An exposed β-strand edge poses a mixed chemical problem: its backbone offers hydrogen bonds that water already satisfies, so a binder has to replace that water while accommodating the side chains nearby. On this target, a bacterial CheW-like domain-containing protein, those included leucine, valine and isoleucine alongside arginine and lysine.

Target sequence: MKALLFSLGEELLGIPIEEVRVLVRIKELEHLPRQPKWIKGIIKHREKVYPVVSLSSILVLEEPEKLIGLVPYRDLPFILGIGNILGIFDIELRAERMDLLPSEYMLGIGEHEGKLVLILNIEKLLEKRRLKRLEKISKRK

The 63-residue starting minibinder: MKKIILKARIKSAQTAIQIIQLLLDNGADAVKLPAKKGNSIQVTAPNEETYEKYKRIIEERNQ

Structure prediction before any mutation:
């Protein structure tokens, strides 16, 4: 599959390119008081307010040096903050042991330049409770 | 003032992502990937001068 690869610290992660609708520059995030750590802040995109989700906080990985926003192809109430983009590569998923996947938010495991790559399922990345919190934030009055 | 939408088909998805990074580094706030194969891009320029800047970035890499 073709995947957008990026790094969070030493970890290689991927998202299927067909799930990527928009890449956005994150220069300045507006901090929201009293929000959990996995919400980095908010950004205005096309006259709408979107919470930015910290992928590094969700996966318990190092924070990236440069944050780039990924707007999913699906109509989800958030922008995903990802790490240092490496590029788009063809990744062969290792299907021989699909029961070895560490969690349900993974589509599979591949390899890039001798390192393991975790391919993510954006739809399962956040549970319903977290999605509802993000919906409330994106709703302004 | 009218915003100008620039759409381009890019020769490969890898080239498209490289162009997107250049556009973001050169002042674009967002770049859309309208094709699910990742081989096209869409960017909005606030004026004609910025449009010509984005067009040059795209054309120089999409050779």
């Amino acid at each position: 599959m073709k995947a957008l690869l990026f790094s969070l610290g030493e970890e290689l992660l991927g998202i299927p390119i067909e799930e990527v609708r928009v890449l956005v520059r994150i220069k300045e995030l507006e901090h929201l008081p009293r929000q959990p750590k996995w919400i980095k802040g908010i950004i205005k995109h096309r006259e709408k307010v979107y919470p930015v989700v910290s992928l590094s906080s969700i996966l318990v990985l190092e924070e990236p040096e440069k944050l780039i926003g990924l707007v999913p192809y699906r109509d989800l109430p958030f922008i995903l903050g990802i790490g240092n983009i490496l590029g788009i590569f063809d990744i062969e998923l290792r299907a021989e042991r699909m029961d070895l996947l560490p969690s349900e938010y993974m589509l599979g495991i591949g390899e890039h330049e001798g390192k393991l790559v975790l391919i993510l399922n954006i739809e399962k990345l956040l549970e319903k409770r977290r999605l509802k919190r993000l919906e409330k934030i994106s709703k302004r009055k | 003032m009218k915003k100008i939408i620039l759409k381009a088909r890019i020769k490969s998805a890898q080239t498209a992502i490289q162009i997107i990074q250049l556009l973001l580094d050169n002042g674009a706030d967002a770049v859309k990937l309208p094709a699910k194969k990742g081989n096209s891009i869409q960017v909005t320029a606030p004026n004609e001068e910025t449009y010509e800047k984005y067009k040059r970035i795209i054309e120089e890499r999409n050779q």

All the structures and binding effects described here were computed rather than measured.

## Mutant 1: Q14S/L24F/A28L

Predicted affinity for Q14S/L24F/A28L fell far below that of the starting design. Originally, binder Q14 hydrogen-bonded to the backbone of target I88, and L24, also in helix 1, rested against target L23. The backbone of loop residue A28 bonded to target R25. The mutant could not be placed reliably. Added bulk may have crowded the interface, but no single replacement could be blamed.

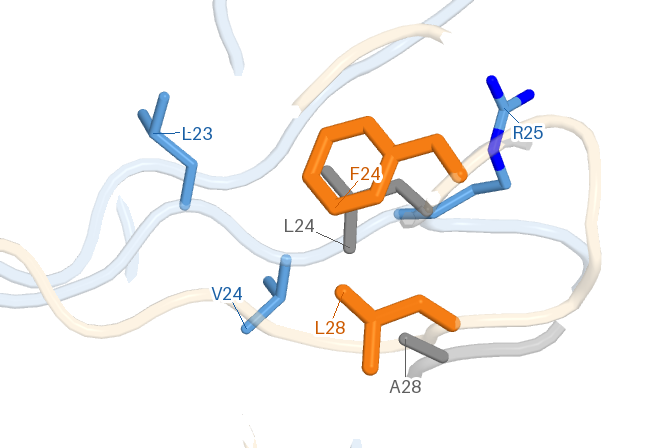
L24F and A28L near target L23, V24 and R25, with old side chains in gray, new ones in orange and target residues in blue. Only one of the repeated predictions is pictured each time, with dashes for its possible hydrogen bonds; a bond that most other predictions lack is treated as absent in the text.

## Mutant 2: K3E/K32E/T50D

Adding K3E/K32E/T50D was predicted to make binding tighter, and this became the running best. Binder position 32, in strand 2, lay against target V22 as either lysine or glutamate. Positions 3 (loop) and 50 (helix 2) had no lasting target contact before or after. The contacts therefore did not explain the gain, although a more negative binder plausibly suited a site bearing R21, R25, R46 and K66.

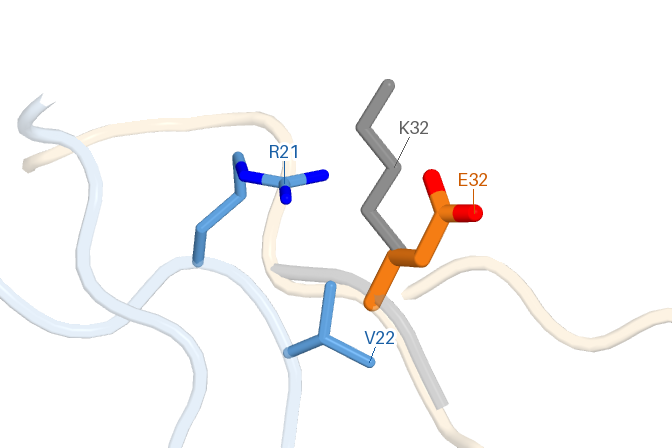
K32E beside target R21 and V22.

## Mutant 3: G27A

The G27A mutant was expected to bind less avidly than the running best. This binder loop position kept its backbone hydrogen bond to target R25, but neighboring A28 lost its own, and binder Q21 parted from target I85. Glycine reaches backbone angles that alanine finds costly, so the methyl group may have strained the turn after helix 1.

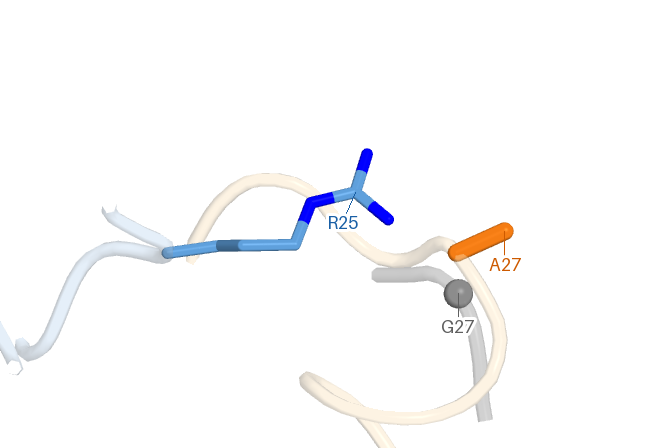
G27A beside target R25.

## Mutant 4: E32R/K36R/T44V

With E32R/K36R/T44V, computed affinity stayed about level, and the running best was kept. Binder R32 still touched target V22 but brought a like charge near target R21. In strand 3, V44 gave up the threonine's hydrogen bond to target R46. Loop residue R36 preserved the contacts with target E18 and Y73 and added a hydrogen bond to the E18 backbone. Gains and losses may have cancelled, or each may have been small.

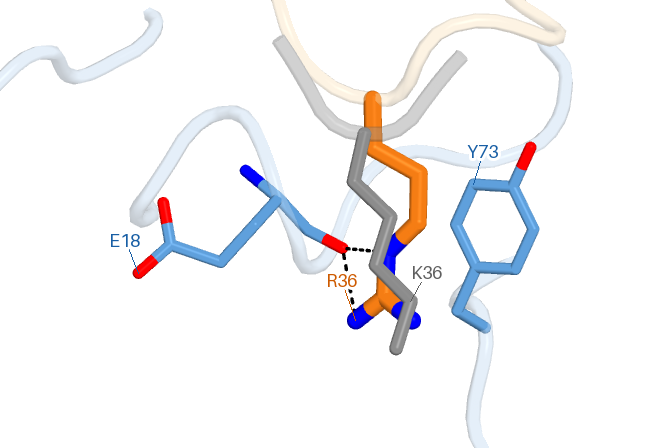
K36R with target E18 and Y73.

## Mutant 5: L24Q

Putting L24Q into the binder made predicted binding far weaker. In the running best, this helix 1 leucine nestled against target L23 and R25; with glutamine, no dependable bound arrangement emerged. An amide is expensive to bury without hydrogen-bond partners, which suggested a need for nonpolar character here. Shape might matter too, given the earlier mutant containing phenylalanine.

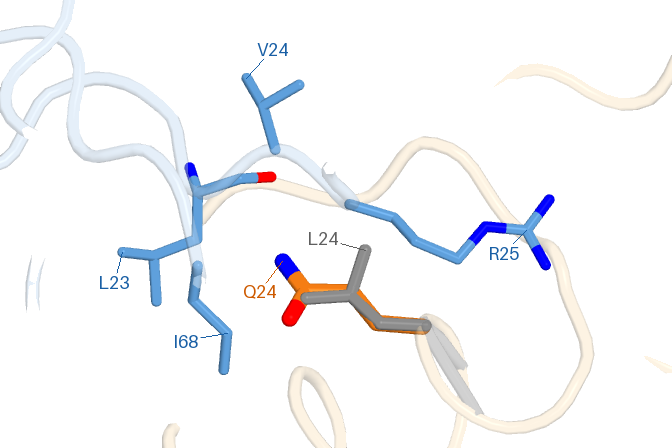
L24Q laid onto the earlier design's pose, near target L23, V24, R25 and I68.

## Mutant 6: I17A

The I17A mutant was modelled as binding less avidly than the running best. From helix 1, isoleucine had reached target L4 and I88, whereas alanine met only G87. Binder Q21 and L24 also lost their respective contacts with target I85 and L23, although binder L33 picked up target V20. Shortening the side chain probably left a hydrophobic patch underfilled and unsettled the helix.

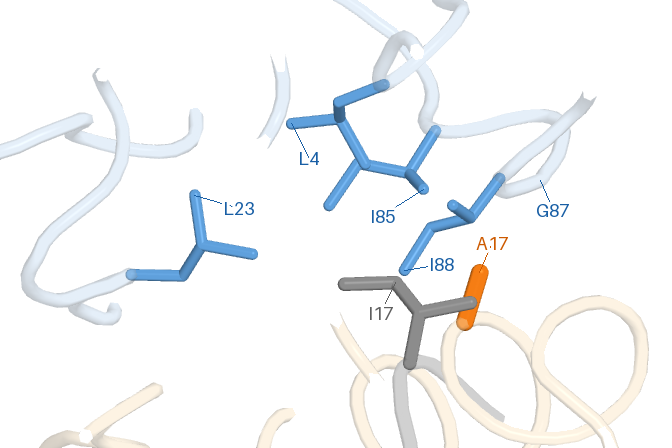
I17A among target L4, L23, I85, G87 and I88.

## Mutant 7: I17L

For I17L, predicted affinity dropped sharply versus the running best. Leucine kept target L4 and touched I85 and G87, but lost I88. Elsewhere, binder Q21 left target I85 and binder K36 left target Y73. Since leucine and isoleucine are isomers, the likely cause was shape: moving the branch one carbon outward changes where the bulk sits.

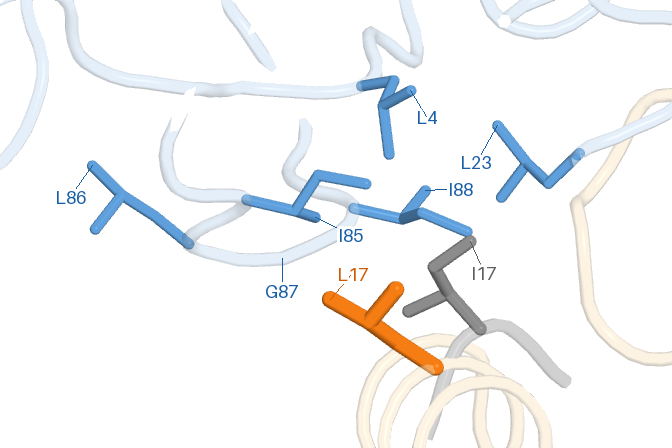
I17L among target L4, I85, G87 and I88.

## Mutant 8: Q21L

Adding Q21L was expected to tighten binding, and it joined K3E/K32E/T50D in the running best. Both glutamine and leucine at this helix 1 position leaned on target I85. The partner was the same, so the benefit presumably came from covering an aliphatic side chain with another hydrocarbon, without the cost of stripping water from an amide.

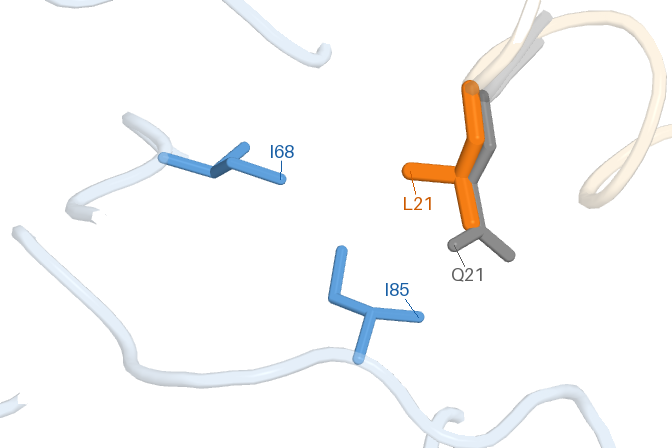
Q21L beside target I68 and I85.

## Mutant 9: K7R

The K7R mutant was predicted to bind much as the running best did, and was not adopted. Neither side chain at this strand 1 position engaged the target consistently, and the charge was conserved. The backbone bond from binder A28 to target R25 disappeared without evident cost, suggesting that its loss alone had not explained G27A.

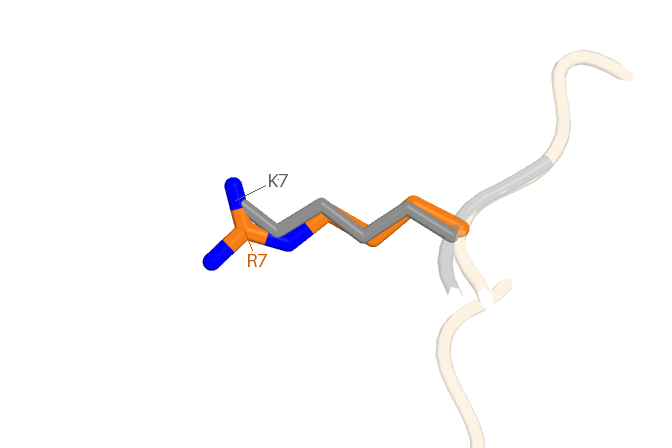
K7R, with no target residue close enough to be drawn.

## Mutant 10: P34F

Modelled affinity was essentially retained with P34F, which was not carried forward. The loop proline's backbone had hydrogen-bonded to target Y73, while phenylalanine found no stable partner. Binder L33 also lost its bond to Y73, binder I17 left target G87, and binder K36 left target E18. New contacts, from binder L24 to target V24 and binder L33 to target I17, may have compensated.

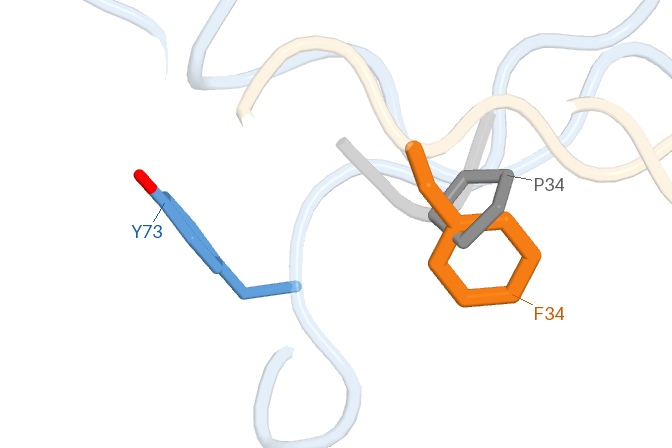
P34F beside target Y73.

## Mutant 11: I17P

Introducing I17P made computed binding much weaker. Isoleucine had covered target L4, G87 and I88; proline sat against I85, L86 and G87. Binder L33 gained target V20, but binder L21, L24 and G27 lost their respective links to target I85, L23 and R25. Proline lacks a backbone NH, so it probably distorted helix 1 besides removing the isoleucine's fit.

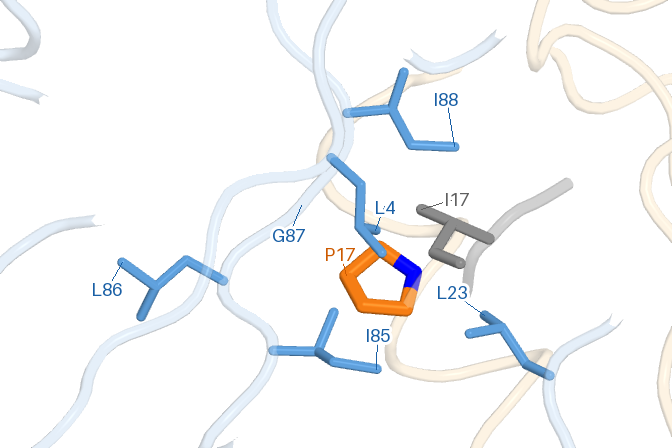
I17P among target L4, I85, L86, G87 and I88.

## Mutant 12: L33A

The L33A mutant was expected to hold the target less tightly than the running best. Alanine preserved strand 2's main-chain pairing with target R21, but lost the side-chain contact with target L23 and the backbone bond to target Y73. Binder P34 and K36 let go of target Y73 and E18, respectively, while binder L24 gained target V24. Strand pairing apparently needed support from a substantial hydrophobic side chain.

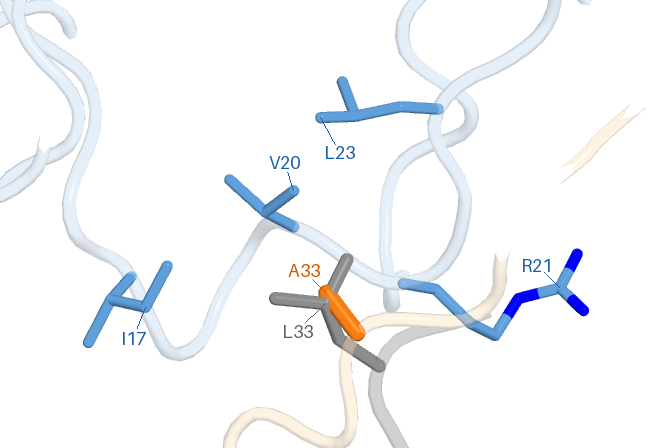
L33A near target I17, V20, R21 and L23.

## Mutant 13: I20W

Predicted affinity was greatly diminished by I20W. The helix 1 isoleucine had sat against target L23, and the tryptophan version yielded no trustworthy complex. Binder L24 and L33 converged on that same target leucine, so there was probably too little room for an indole ring.

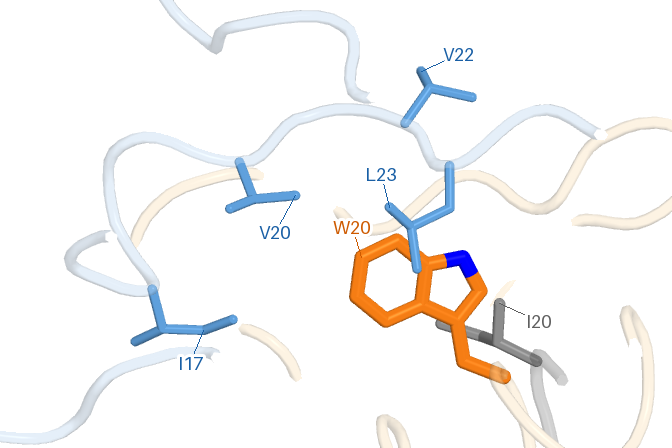
I20W near target I17, V20, V22 and L23.

## Mutant 14: Q14Y/D29W/K36A

Adding Q14Y/D29W/K36A was predicted to weaken binding. Binder position 14 only grazed target I88 and F89, before and after. Loop residue W29 kept the main-chain bond to target R25 and spread over target V24, I43 and H45, but forfeited the aspartate's salt bridge to R25. Binder A36 retained target Y73 and lost E18.

Salt bridges from binder D25 to target K66 and binder E32 to target R46 also vanished, while binder E3 paired with R46 and binder L24 reached target V24. The extra nonpolar contact seemingly fell short of the losses, though the replacements could not be judged separately.

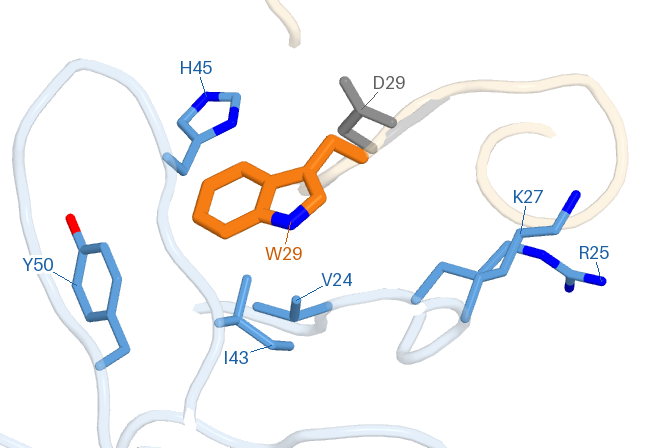
D29W near target V24, R25, I43 and H45.

## Mutant 15: I17V/E32Q/K36L

The I17V/E32Q/K36L mutant was computed to bind far less avidly than the running best. Binder V17 kept target G87 and I88 but no longer reached L4. Binder Q32 stayed on target V22 without the salt bridge to R46, and binder L36 kept target E18 but not Y73. Binder L24 also left target L23, and the backbone bonds from binder L33 and P34 to target Y73 disappeared. Valine was a reasonable suspect, given the other results at position 17, but its effect was not isolated.

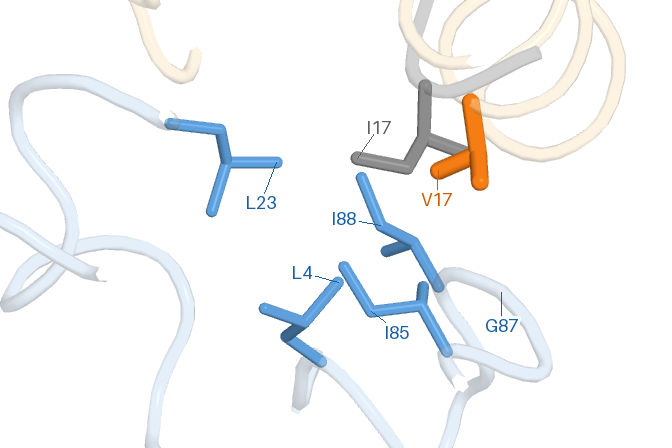
I17V among target L4, G87 and I88.

## Mutant 16: D29T

With D29T, expected affinity was about unchanged, and the running best stood. Threonine maintained the loop's main-chain bond to target R25, while the salt bridge and binder A28's backbone bond to that arginine were lost. The ion pair thus appeared dispensable, as solvent-exposed ones often are.

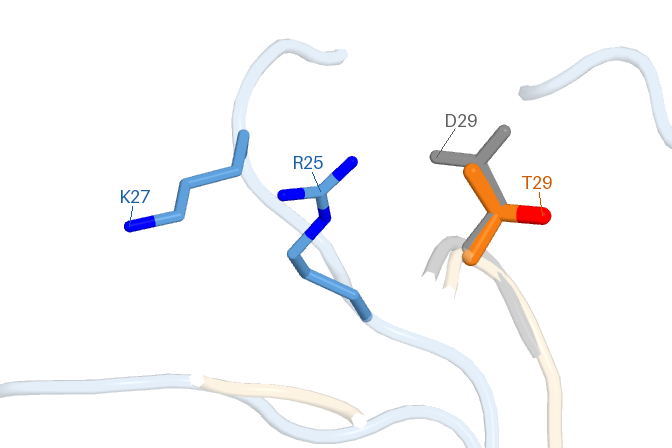
D29T beside target R25 and K27.

## Mutant 17: I17V/G27N/V31W

Introducing I17V/G27N/V31W made predicted binding far weaker. Beforehand, binder I17 had covered target L4, G87 and I88, the G27 backbone had bonded to target R25, and V31 in strand 2 had paired with the backbone of target L23. The mutant had no convincing placement, leaving no new contacts to interpret. Helix fit, turn geometry and strand pairing could each have suffered.

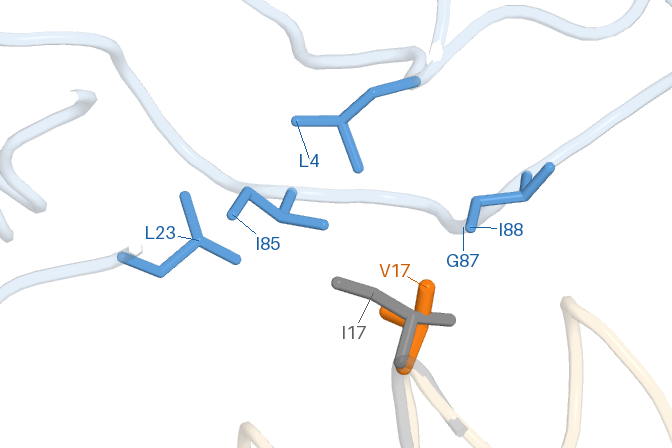
I17V laid onto the earlier design's pose, near target L4, L23, G87 and I88.

## What this target wants from a binder

The best design overall carried K3E/Q21L/K32E/T50D. It was predicted to bind far better than the start, with a confidently modelled interface.

Final sequence: MKEIILKARIKSAQTAIQIILLLLDNGADAVELPAKKGNSIQVTAPNEEDYEKYKRIIEERNQ

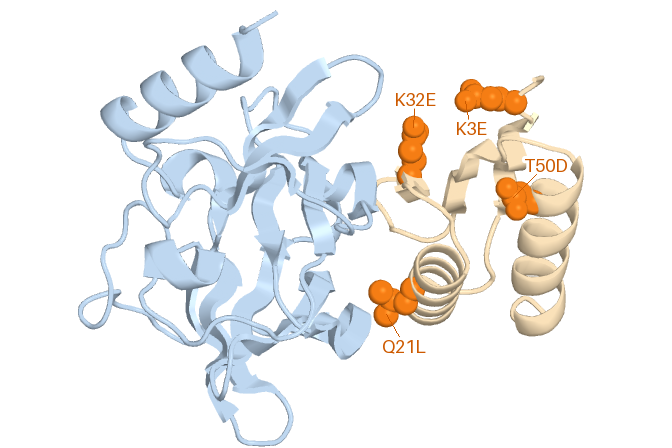
The whole final complex, with the target in pale blue, the binder in pale orange and side chains that differ from the start as orange spheres.

The predictions favored a binder that paired with the target's strand edge and covered the adjacent hydrophobic surface with a helix. The backbones of binder D29, V31 and L33 bonded to those of target R25, L23 and R21. Around target L23, the preference was for medium-sized aliphatic side chains at binder I20, L24 and L33. Binder position 17 favored isoleucine over every alternative tried against target L4, G87 and I88, and position 21 favored leucine over glutamine against target I85. Glycine was preferred at binder position 27.

A more acidic binder surface was also favored, with final salt bridges from binder D25, D29 and E32 to target K66, R25 and R46, although no individual charge was shown to be essential. Binder positions 7, 29 and 34 each tolerated a single replacement. The changes to avoid, according to the predictions, were reshaping binder I17 or putting proline there, enlarging I20 to tryptophan, making L24 polar, trimming L33, and adding a side chain at G27.